The target is a bacterial DNA gyrase inhibitor, or possibly one domain of it. The site combines a helix bearing aromatic and polar side chains with several loops.

Target sequence: MTDSKIETTSAAAYIFMRRTGAYGAENAALMESFKAWLRSRNLLEEDSVILGIAQDDPAVTPPERCRYDVCFLTDDCRKRFEGTFDPVSGNRIEYGTTGGGVYAVFTIEHSAHAVEQAWNNLFAELSKYRLTVDRSRPVVERYACTMVRNHLCEICVPIQQPAG

The starting binder is a 66-residue minibinder: MEEEINLDKEKFTSYGRPFLAMRLAERRERGRATPEARRVLEELLAEMTEEQREGILEYARRAARR

The two are predicted to dock like this:
């Protein structure tokens, strides 16, 4: 089931782990590792939001250089986690921000298959609503805990606003 | 100055191939696709569902008119 909306998001801060390599199933492993780390630190709360950010355009970025960030939105974690290293996964905790902006947001099932299908169907969905990707910003997978509890998540596609 | 596109579709996963197809379709709509790029595009489209194919081609037509 797909539901869509147009959303303007604010800039936000986050901590993240990064995997570099072809976008696909191995990014799900990073997401599971990051969630396990967050749980071990008792960081996940009812209103927590985790993002998966495909930082690079795969059409023009070699697969071995494609960066995928799993991000935990929080304003105050930078000081607590600066220089932190997850010994279980071997990943470093880093700091980043989103710039915000306008997104087409599609609600999907919280499953690896549904996420893969959302990527495969991305341009069909954009064409249905006559939307144009803003190539200067990444596609974002959004996993709000409140939605994940209901077996849902979101694909947020950065879009250009029509002239108004 | 067009971005350089990797035409070796076997170096892309299923997550990357729709983006490759979209960029190649956009080039074709603008009359800038080489014969190799057209072949790769047709191979990619043949692997897609009808809805996915129509979506990419429709998107590319709109994008090329900007």
């Amino acid at each position: 089931m797909t539901d869509s909306k147009i959303e303007t998001t604010s800039a936000a801060a986050y901590i993240f782990m990064r995997r570099t390599g072809a976008y696909g199933a191995e990014n799900a492993a990073l997401m599971e590792s990051f969630k396990a780390w967050l749980r071990s630190r008792n960081l996940l709360e009812e209103d927590s939001v985790i993002l998966g950010i495909a930082q690079d355009d795969p059409a023009v970025t070699p697969p071995e250089r494609c960066r995928y960030d799993v991000c935990f939105l929080t304003d105050d974690c930078r000081k607590r986690f600066e220089g932190t290293f997850d010994p279980v996964s071997g990943n470093r905790i880093e700091y980043g921000t989103t710039g915000g902006g306008v997104y087409a947001v599609f609600t999907i099932e919280h499953s690896a298959h549904a996420v893969e299908q959302a990527w495969n169907n991305l341009f069909a969905e954009l064409s249905k609503y006559r939307l144009t990707v803003d190539r200067s910003r990444p596609v974002v997978e959004r996993y709000a805990c409140t939605m994940v509890r209901n077996h849902l998540c979101e694909i947020c596609v950065p879009i250009q606003q029509p002239a108004g | 100055m067009e971005e350089e596109i990797n035409l070796d579709k076997e170096k892309f996963t299923s997550y990357g191939r729709p983006f490759l197809a979209m960029r190649l379709a956009e080039r074709r709509e603008r009359g800038r696709a080489t014969p190799e790029a057209r072949r790769v595009l047709e191979e990619l489209l043949a692997e897609m569902t009808e809805e996915q194919r129509e979506g990419i081609l429709e998107y590319a037509r709109r994008a090329a008119r900007r």

Every structure and outcome here is a computed prediction, with no measurement behind it. Replacements are always in the binder, and each variant is compared with the template, the best design up to that point.

## Positions 12, 22 and 23

Q: What happens with F12→V in the opening loop and M22→W and R23→S in helix 1?

A: The variant is a much poorer predicted binder. W22 reaches beyond target F123 to V133 and R135, but S23 cannot keep arginine's salt bridge to target D57, and V12 only grazes target P58, where phenylalanine lay against it. These losses may outweigh the added reach.

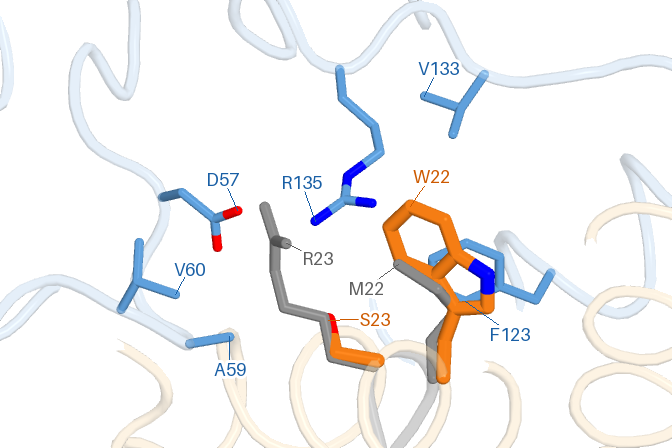
R23→S and M22→W near target D57, F123 and R135, with old side chains gray, new ones orange and target residues blue. Only one of the repeated predictions is pictured each time, with dashes for its possible hydrogen bonds; the text follows the consensus of the predictions, so the two can differ.

## Positions 19, 58 and 59

Q: How does F19→Y in helix 1 fare with E58→N and Y59→F in helix 3?

A: It scores far below the template. F59 keeps the ring's nonpolar contacts but lacks the hydroxyl that bonds to the backbone of target V133. Backbone hydrogen bonds to target S127 also disappear, and N58 hardly reaches that serine. Y19 loses target P58.

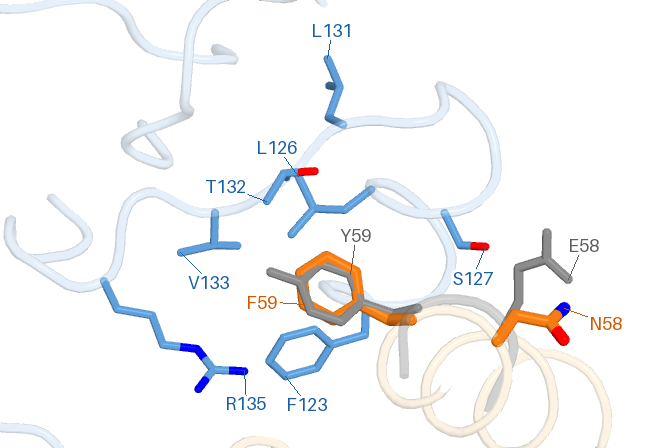
Y59→F and E58→N beside target F123, S127 and V133.

## Positions 13 and 51

Q: What about T13→K, just before helix 1, and E51→D in helix 3?

A: The predicted effect is negative. K13 rests against target Y23 and G24 but gives up threonine's hydrogen bond to the Y23 backbone, and binder S14 loses its bond to target E116. D51 escapes the like charge of target E125, apparently without making up the difference.

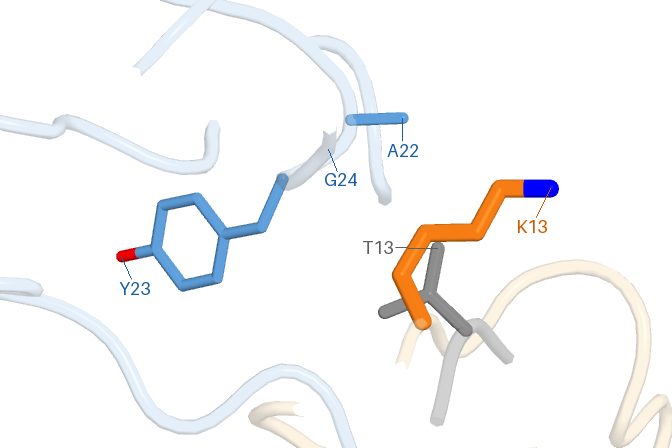
T13→K next to target Y23 and G24.

## Positions 18, 19 and 58

Q: Suppose helix 1 takes P18→M and F19→M, and helix 3 takes E58→D?

A: This is a better predicted binder, and it becomes the template. The shorter D58 adds a hydrogen bond to target S127. M18 keeps proline's contacts with target N120 and F123, and methionine generally suits a helix better. M19 retains target F123 and meets D57, but leaves P58, W119 and L122, while binder Y15 gains target P58 and V139. No single replacement can be credited.

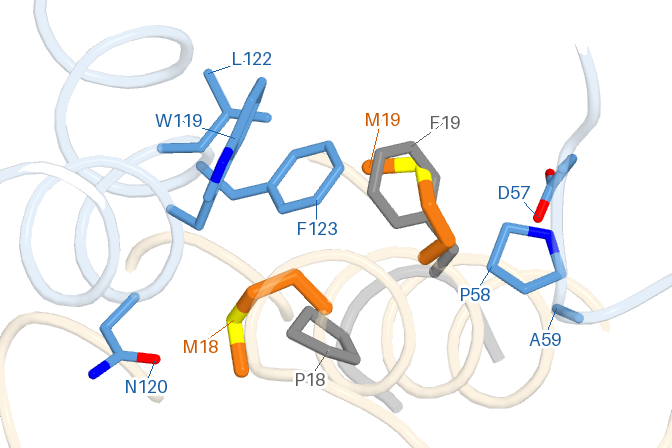
F19→M and P18→M among target D57, W119, N120 and F123.

## Positions 3, 14 and 58

Q: What follows from E3→L in the opening loop, S14→Y and D58→R?

A: Together they are expected to reduce affinity sharply. Y14, in helix 1, lies against target E116 and W119 but forfeits serine's hydrogen bonds to E116 and N120. R58 loses the bond to target S127, and L3 simply keeps touching target V60. Short polar side chains seem to fit positions 14 and 58 better.

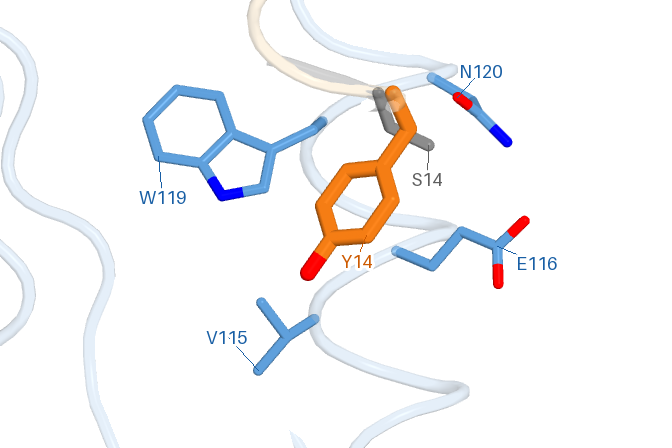
S14→Y with target E116, W119 and N120.

## Positions 14, 20, 26 and 58

Q: How do S14→K, L20→F and E26→D in helix 1 combine with D58→Q?

A: They are predicted to impair binding severely, and the binder has no reliable placement, so its new contacts are unknown. The original residues hydrogen-bond to target E116, N120 and S127, touch A59 and form a salt bridge with R135, so several attachments are at stake at once.

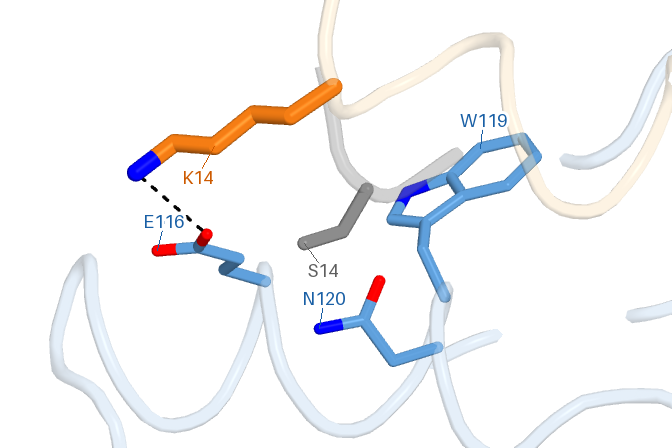
S14→K near target E116, W119 and N120.

## Positions 5 and 56

Q: What comes of I5→L in the opening loop and I56→V in helix 3?

A: The variant scores above the template and takes its place. L5 brushes target A59 and V60 as isoleucine did, and V56 still meets target F123, while binder M19 loses that ring. Binder R62 is no longer near the like charge of target R130, but the contacts offer no clear explanation.

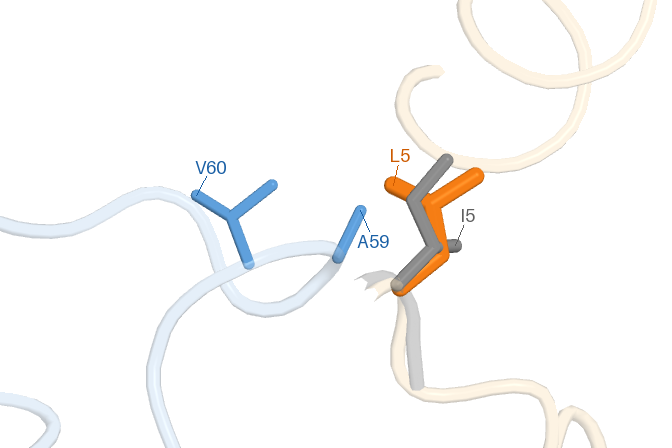
I5→L beside target A59 and V60.

## Positions 6, 17 and 26

Q: What if N6→S in the opening loop joins R17→E and E26→Q in helix 1?

A: The result is a far poorer predicted binder, whose position on the target is uncertain. In the template, N6 bonds backbone to backbone with target A59, and R17 has no consistent partner. Neutral Q26 cannot reproduce the salt bridge to target R135, one plausible cause.

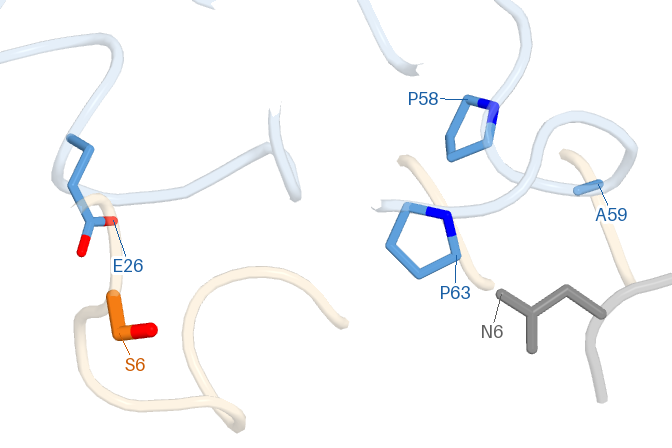
N6→S, overlaid on the template's pose, near target P58, A59 and P63.

## Positions 3, 17, 26 and 56

Q: How does the binder respond to E3→R, R17→Y, E26→M and V56→F?

A: The predicted effect is strongly negative. R3 and F56 keep their partners, target V60 and F123, and Y17 finds none. M26 trades the salt bridge with target R135 for a glancing touch, and binder G55 loses its backbone bond to target S127. Those polar losses are the likeliest explanation.

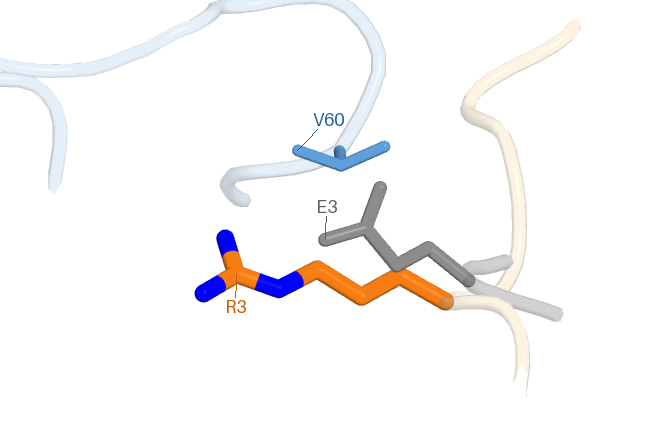
E3→R next to target V60.

## Positions 5, 17 and 62

Q: What do L5→V and R17→I do alongside R62→L in helix 3?

A: They score well below the template. V5 and I17 remain peripheral. L62 touches target R130 and T132, but its nonpolar side chain cannot replace arginine's hydrogen bond to the target L131 backbone. Binder Q52 also loses its bond to target N121, which may add to the cost.

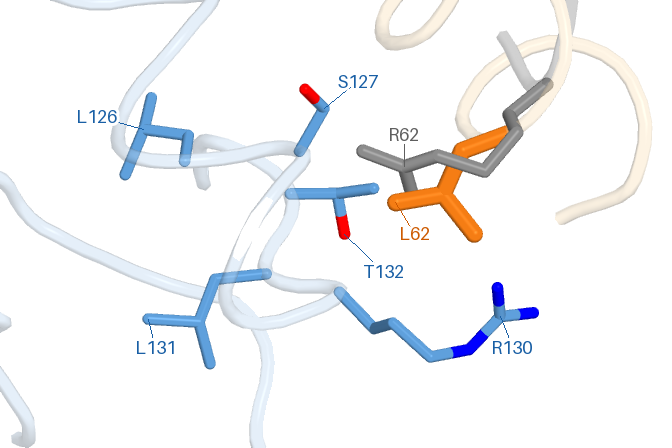
R62→L among target R130, L131 and T132.

## Positions 4, 16, 23 and 51

Q: And E4→G in the opening loop, with G16→S, R23→S and E51→F in the helices?

A: This set is expected to reduce affinity greatly, despite added contact. S16 settles against target P58, and F51 against target N121, A124 and E125, while G4 stays marginal. S23 hydrogen-bonds to target R135 but abandons the D57 salt bridge. Both R23→S variants fall far short, suggesting that this charge pair matters.

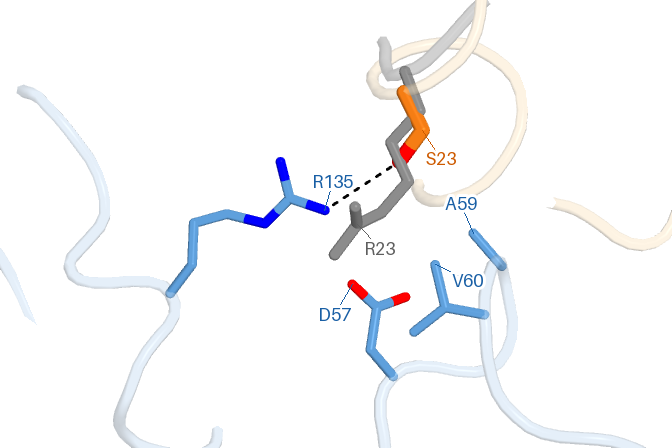
R23→S with target D57, V60 and R135.

## Positions 3, 15 and 55

Q: What is the effect of E3→L with Y15→V in helix 1 and G55→W in helix 3?

A: Predicted binding is badly impaired, and no dependable arrangement emerges. Valine is probably too small to span target P58, W119 and V139 as Y15 does. G55 lies close enough to bond to target S127 through its backbone, so tryptophan may not fit there.

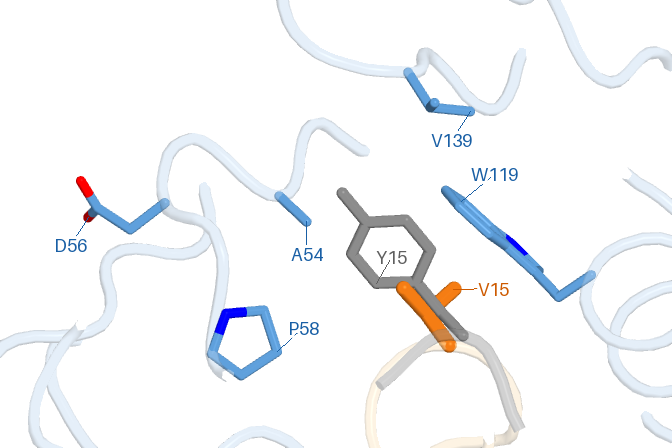
Y15→V near target P58, W119 and V139.

## Positions 11, 16, 22 and 26

Q: Where does K11→A in the opening loop lead, together with G16→A, M22→H and E26→Y?

A: It leads to a much poorer predicted binder. A11 drops a faint contact with target Y23, and A16 gains a firmer one with target P58. H22 keeps target F123 but loses R135, and Y26 has no lasting partner, so the R135 salt bridge is gone again. Helix 3 also loses backbone bonds to target S127.

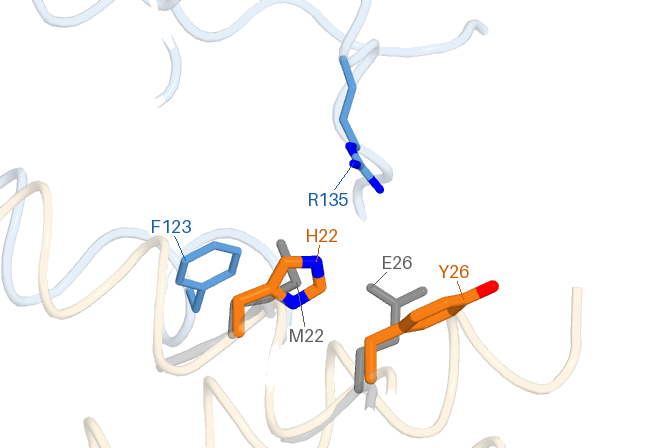
M22→H and E26→Y beside target F123 and R135.

## Positions 13 and 63

Q: How does T13→D fare with A63→I, late in helix 3?

A: The predicted effect is about neutral, and the template stays. D13 rests on target Y23 as threonine does, and I63 only just reaches target T132. Small gains and losses elsewhere appear to cancel.

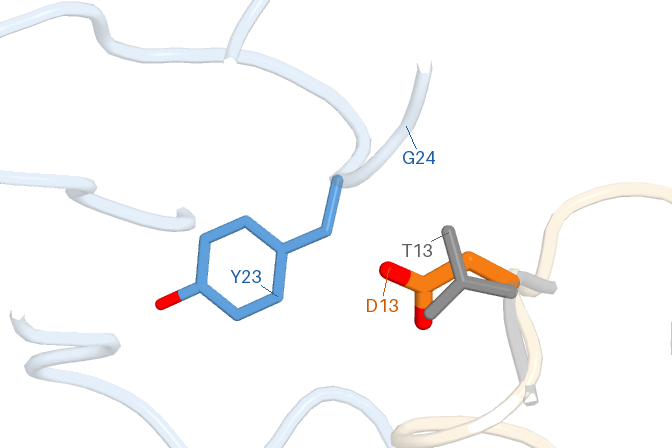
T13→D next to target Y23 and G24.

## Positions 13, 22, 63 and 66

Q: What if T13→D and A63→I come with M22→A and, at the chain's end, R66→Q?

A: This combination is predicted to improve binding and becomes the template. D13 keeps target Y23, and I63 now sits against target T132, while Q66 gives up arginine's hydrogen bond to that threonine. A22 still touches target F123 but leaves R135, which binder R23 now lies against. Since the first pair alone is neutral, the gain seems to need M22→A, R66→Q or both.

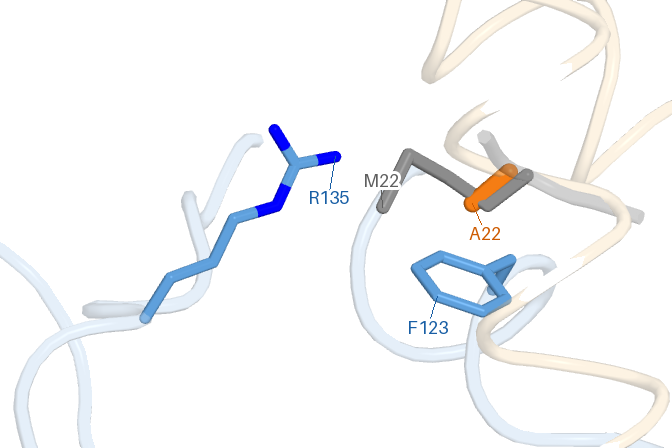
M22→A with target F123 and R135.

## Positions 3, 20 and 59

Q: What happens under E3→R, L20→R and Y59→F?

A: The variant scores far below the template and cannot be placed with confidence. R20 puts a charge where leucine meets the nonpolar target A59, and F59 again lacks the hydroxyl for the target V133 backbone. Both Y59→F variants fall sharply, although neither isolates that replacement.

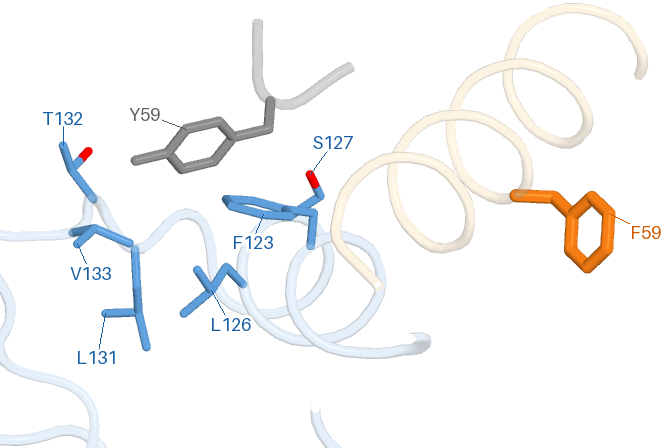
Y59→F, overlaid on the template's pose, among target F123, L126 and V133.

## Positions 15 and 22

Q: How does helix 1 respond to Y15→H and A22→G?

A: The predicted effect is large and negative, and the binder shifts on the target. The smaller H15 keeps target W119 and V139 but loses Y23 and P58. G22 loses target F123, as does binder M19. Glycine may also loosen the helix.

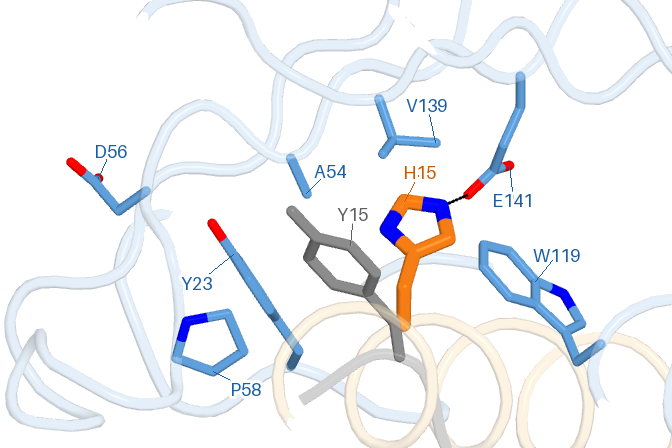
Y15→H near target Y23, P58, W119 and V139.

## Positions 15 and 18

Q: What about Y15→I with M18→Y, a helical turn further along?

A: The pair is expected to reduce affinity substantially. Y18 adds contact with target W119 and a hydrogen bond to the N120 backbone, but I15 retains only W119. Binder N6 also loses bonds to the backbone of target P58 and T61. A ring at 18 apparently cannot stand in for the one at 15.

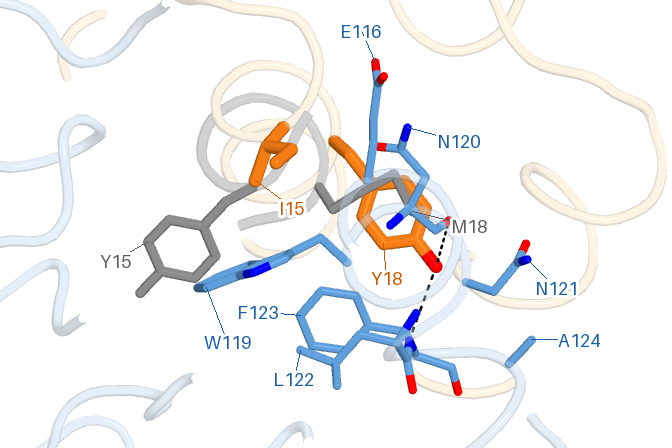
Y15→I and M18→Y beside target W119, N120 and F123.

## Positions 3, 6, 20 and 58

Q: What comes of E3→F, N6→W, L20→Y and D58→L?

A: The variant is a considerably poorer predicted binder. F3 and Y20 keep their partners, target V60 and A59. W6 meets target P62 and P63 but surrenders asparagine's hydrogen bonds to the backbone of P58, A59 and T61, and L58 loses the bond to target S127. Nonpolar bulk seems a weak substitute for these bonds.

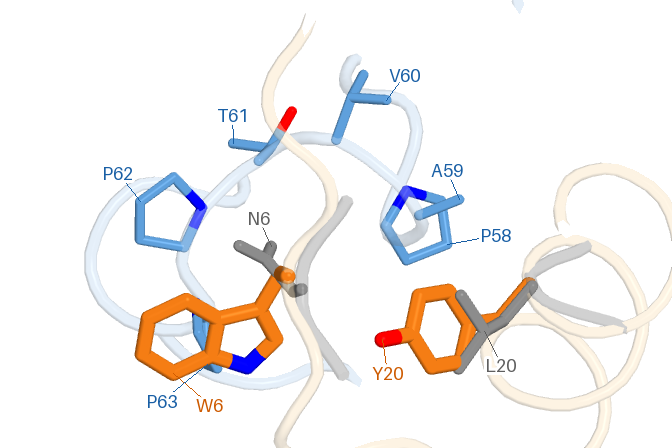
N6→W and L20→Y along the target stretch from P58 to P63.

## The resulting design

The best design is the variant combining T13→D, M22→A, A63→I and R66→Q, which also inherits P18→M, F19→M, E58→D, I5→L and I56→V. It scores far above the starting binder, and its predicted interface is confident.

Final sequence: MEEELNLDKEKFDSYGRMMLAARLAERRERGRATPEARRVLEELLAEMTEEQREGVLDYARRIARQ

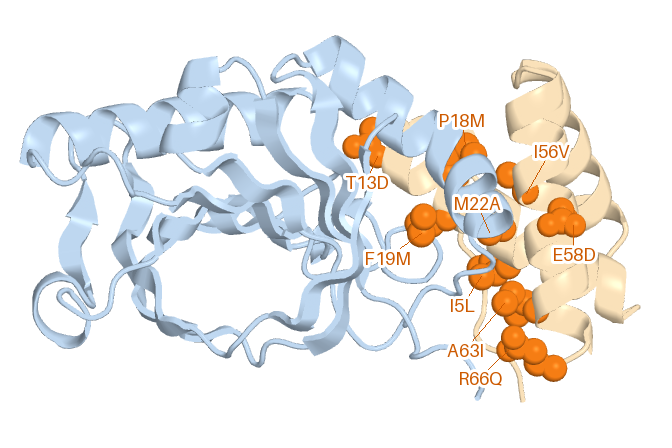
The final complex, with the target pale blue, the binder pale orange and side chains that differ from the start as orange spheres.

## What this target wants

Because replacements come in groups, preferences at single positions are inferences. The predictions favor a nonpolar core around target F123, made by binder M18, M19, A22, V56 and Y59, where modest side chains suffice at 22 and 56. They favor tyrosine at binder position 15, spanning target Y23, P58, W119 and V139, and at 59, where the hydroxyl reaches the target V133 backbone.

Around that core they favor specific polar partners: binder R23 for target D57, binder E26 for target R135, binder D58 for target S127, and binder N6 and R62 for exposed backbone in the target's loops. Small residues appear to suit binder positions 14 and 55.

The predictions argue against shrinking Y15, removing the Y59 hydroxyl, breaking either salt bridge, cutting position 22 down to glycine, or trading hydrogen bonds for nonpolar bulk.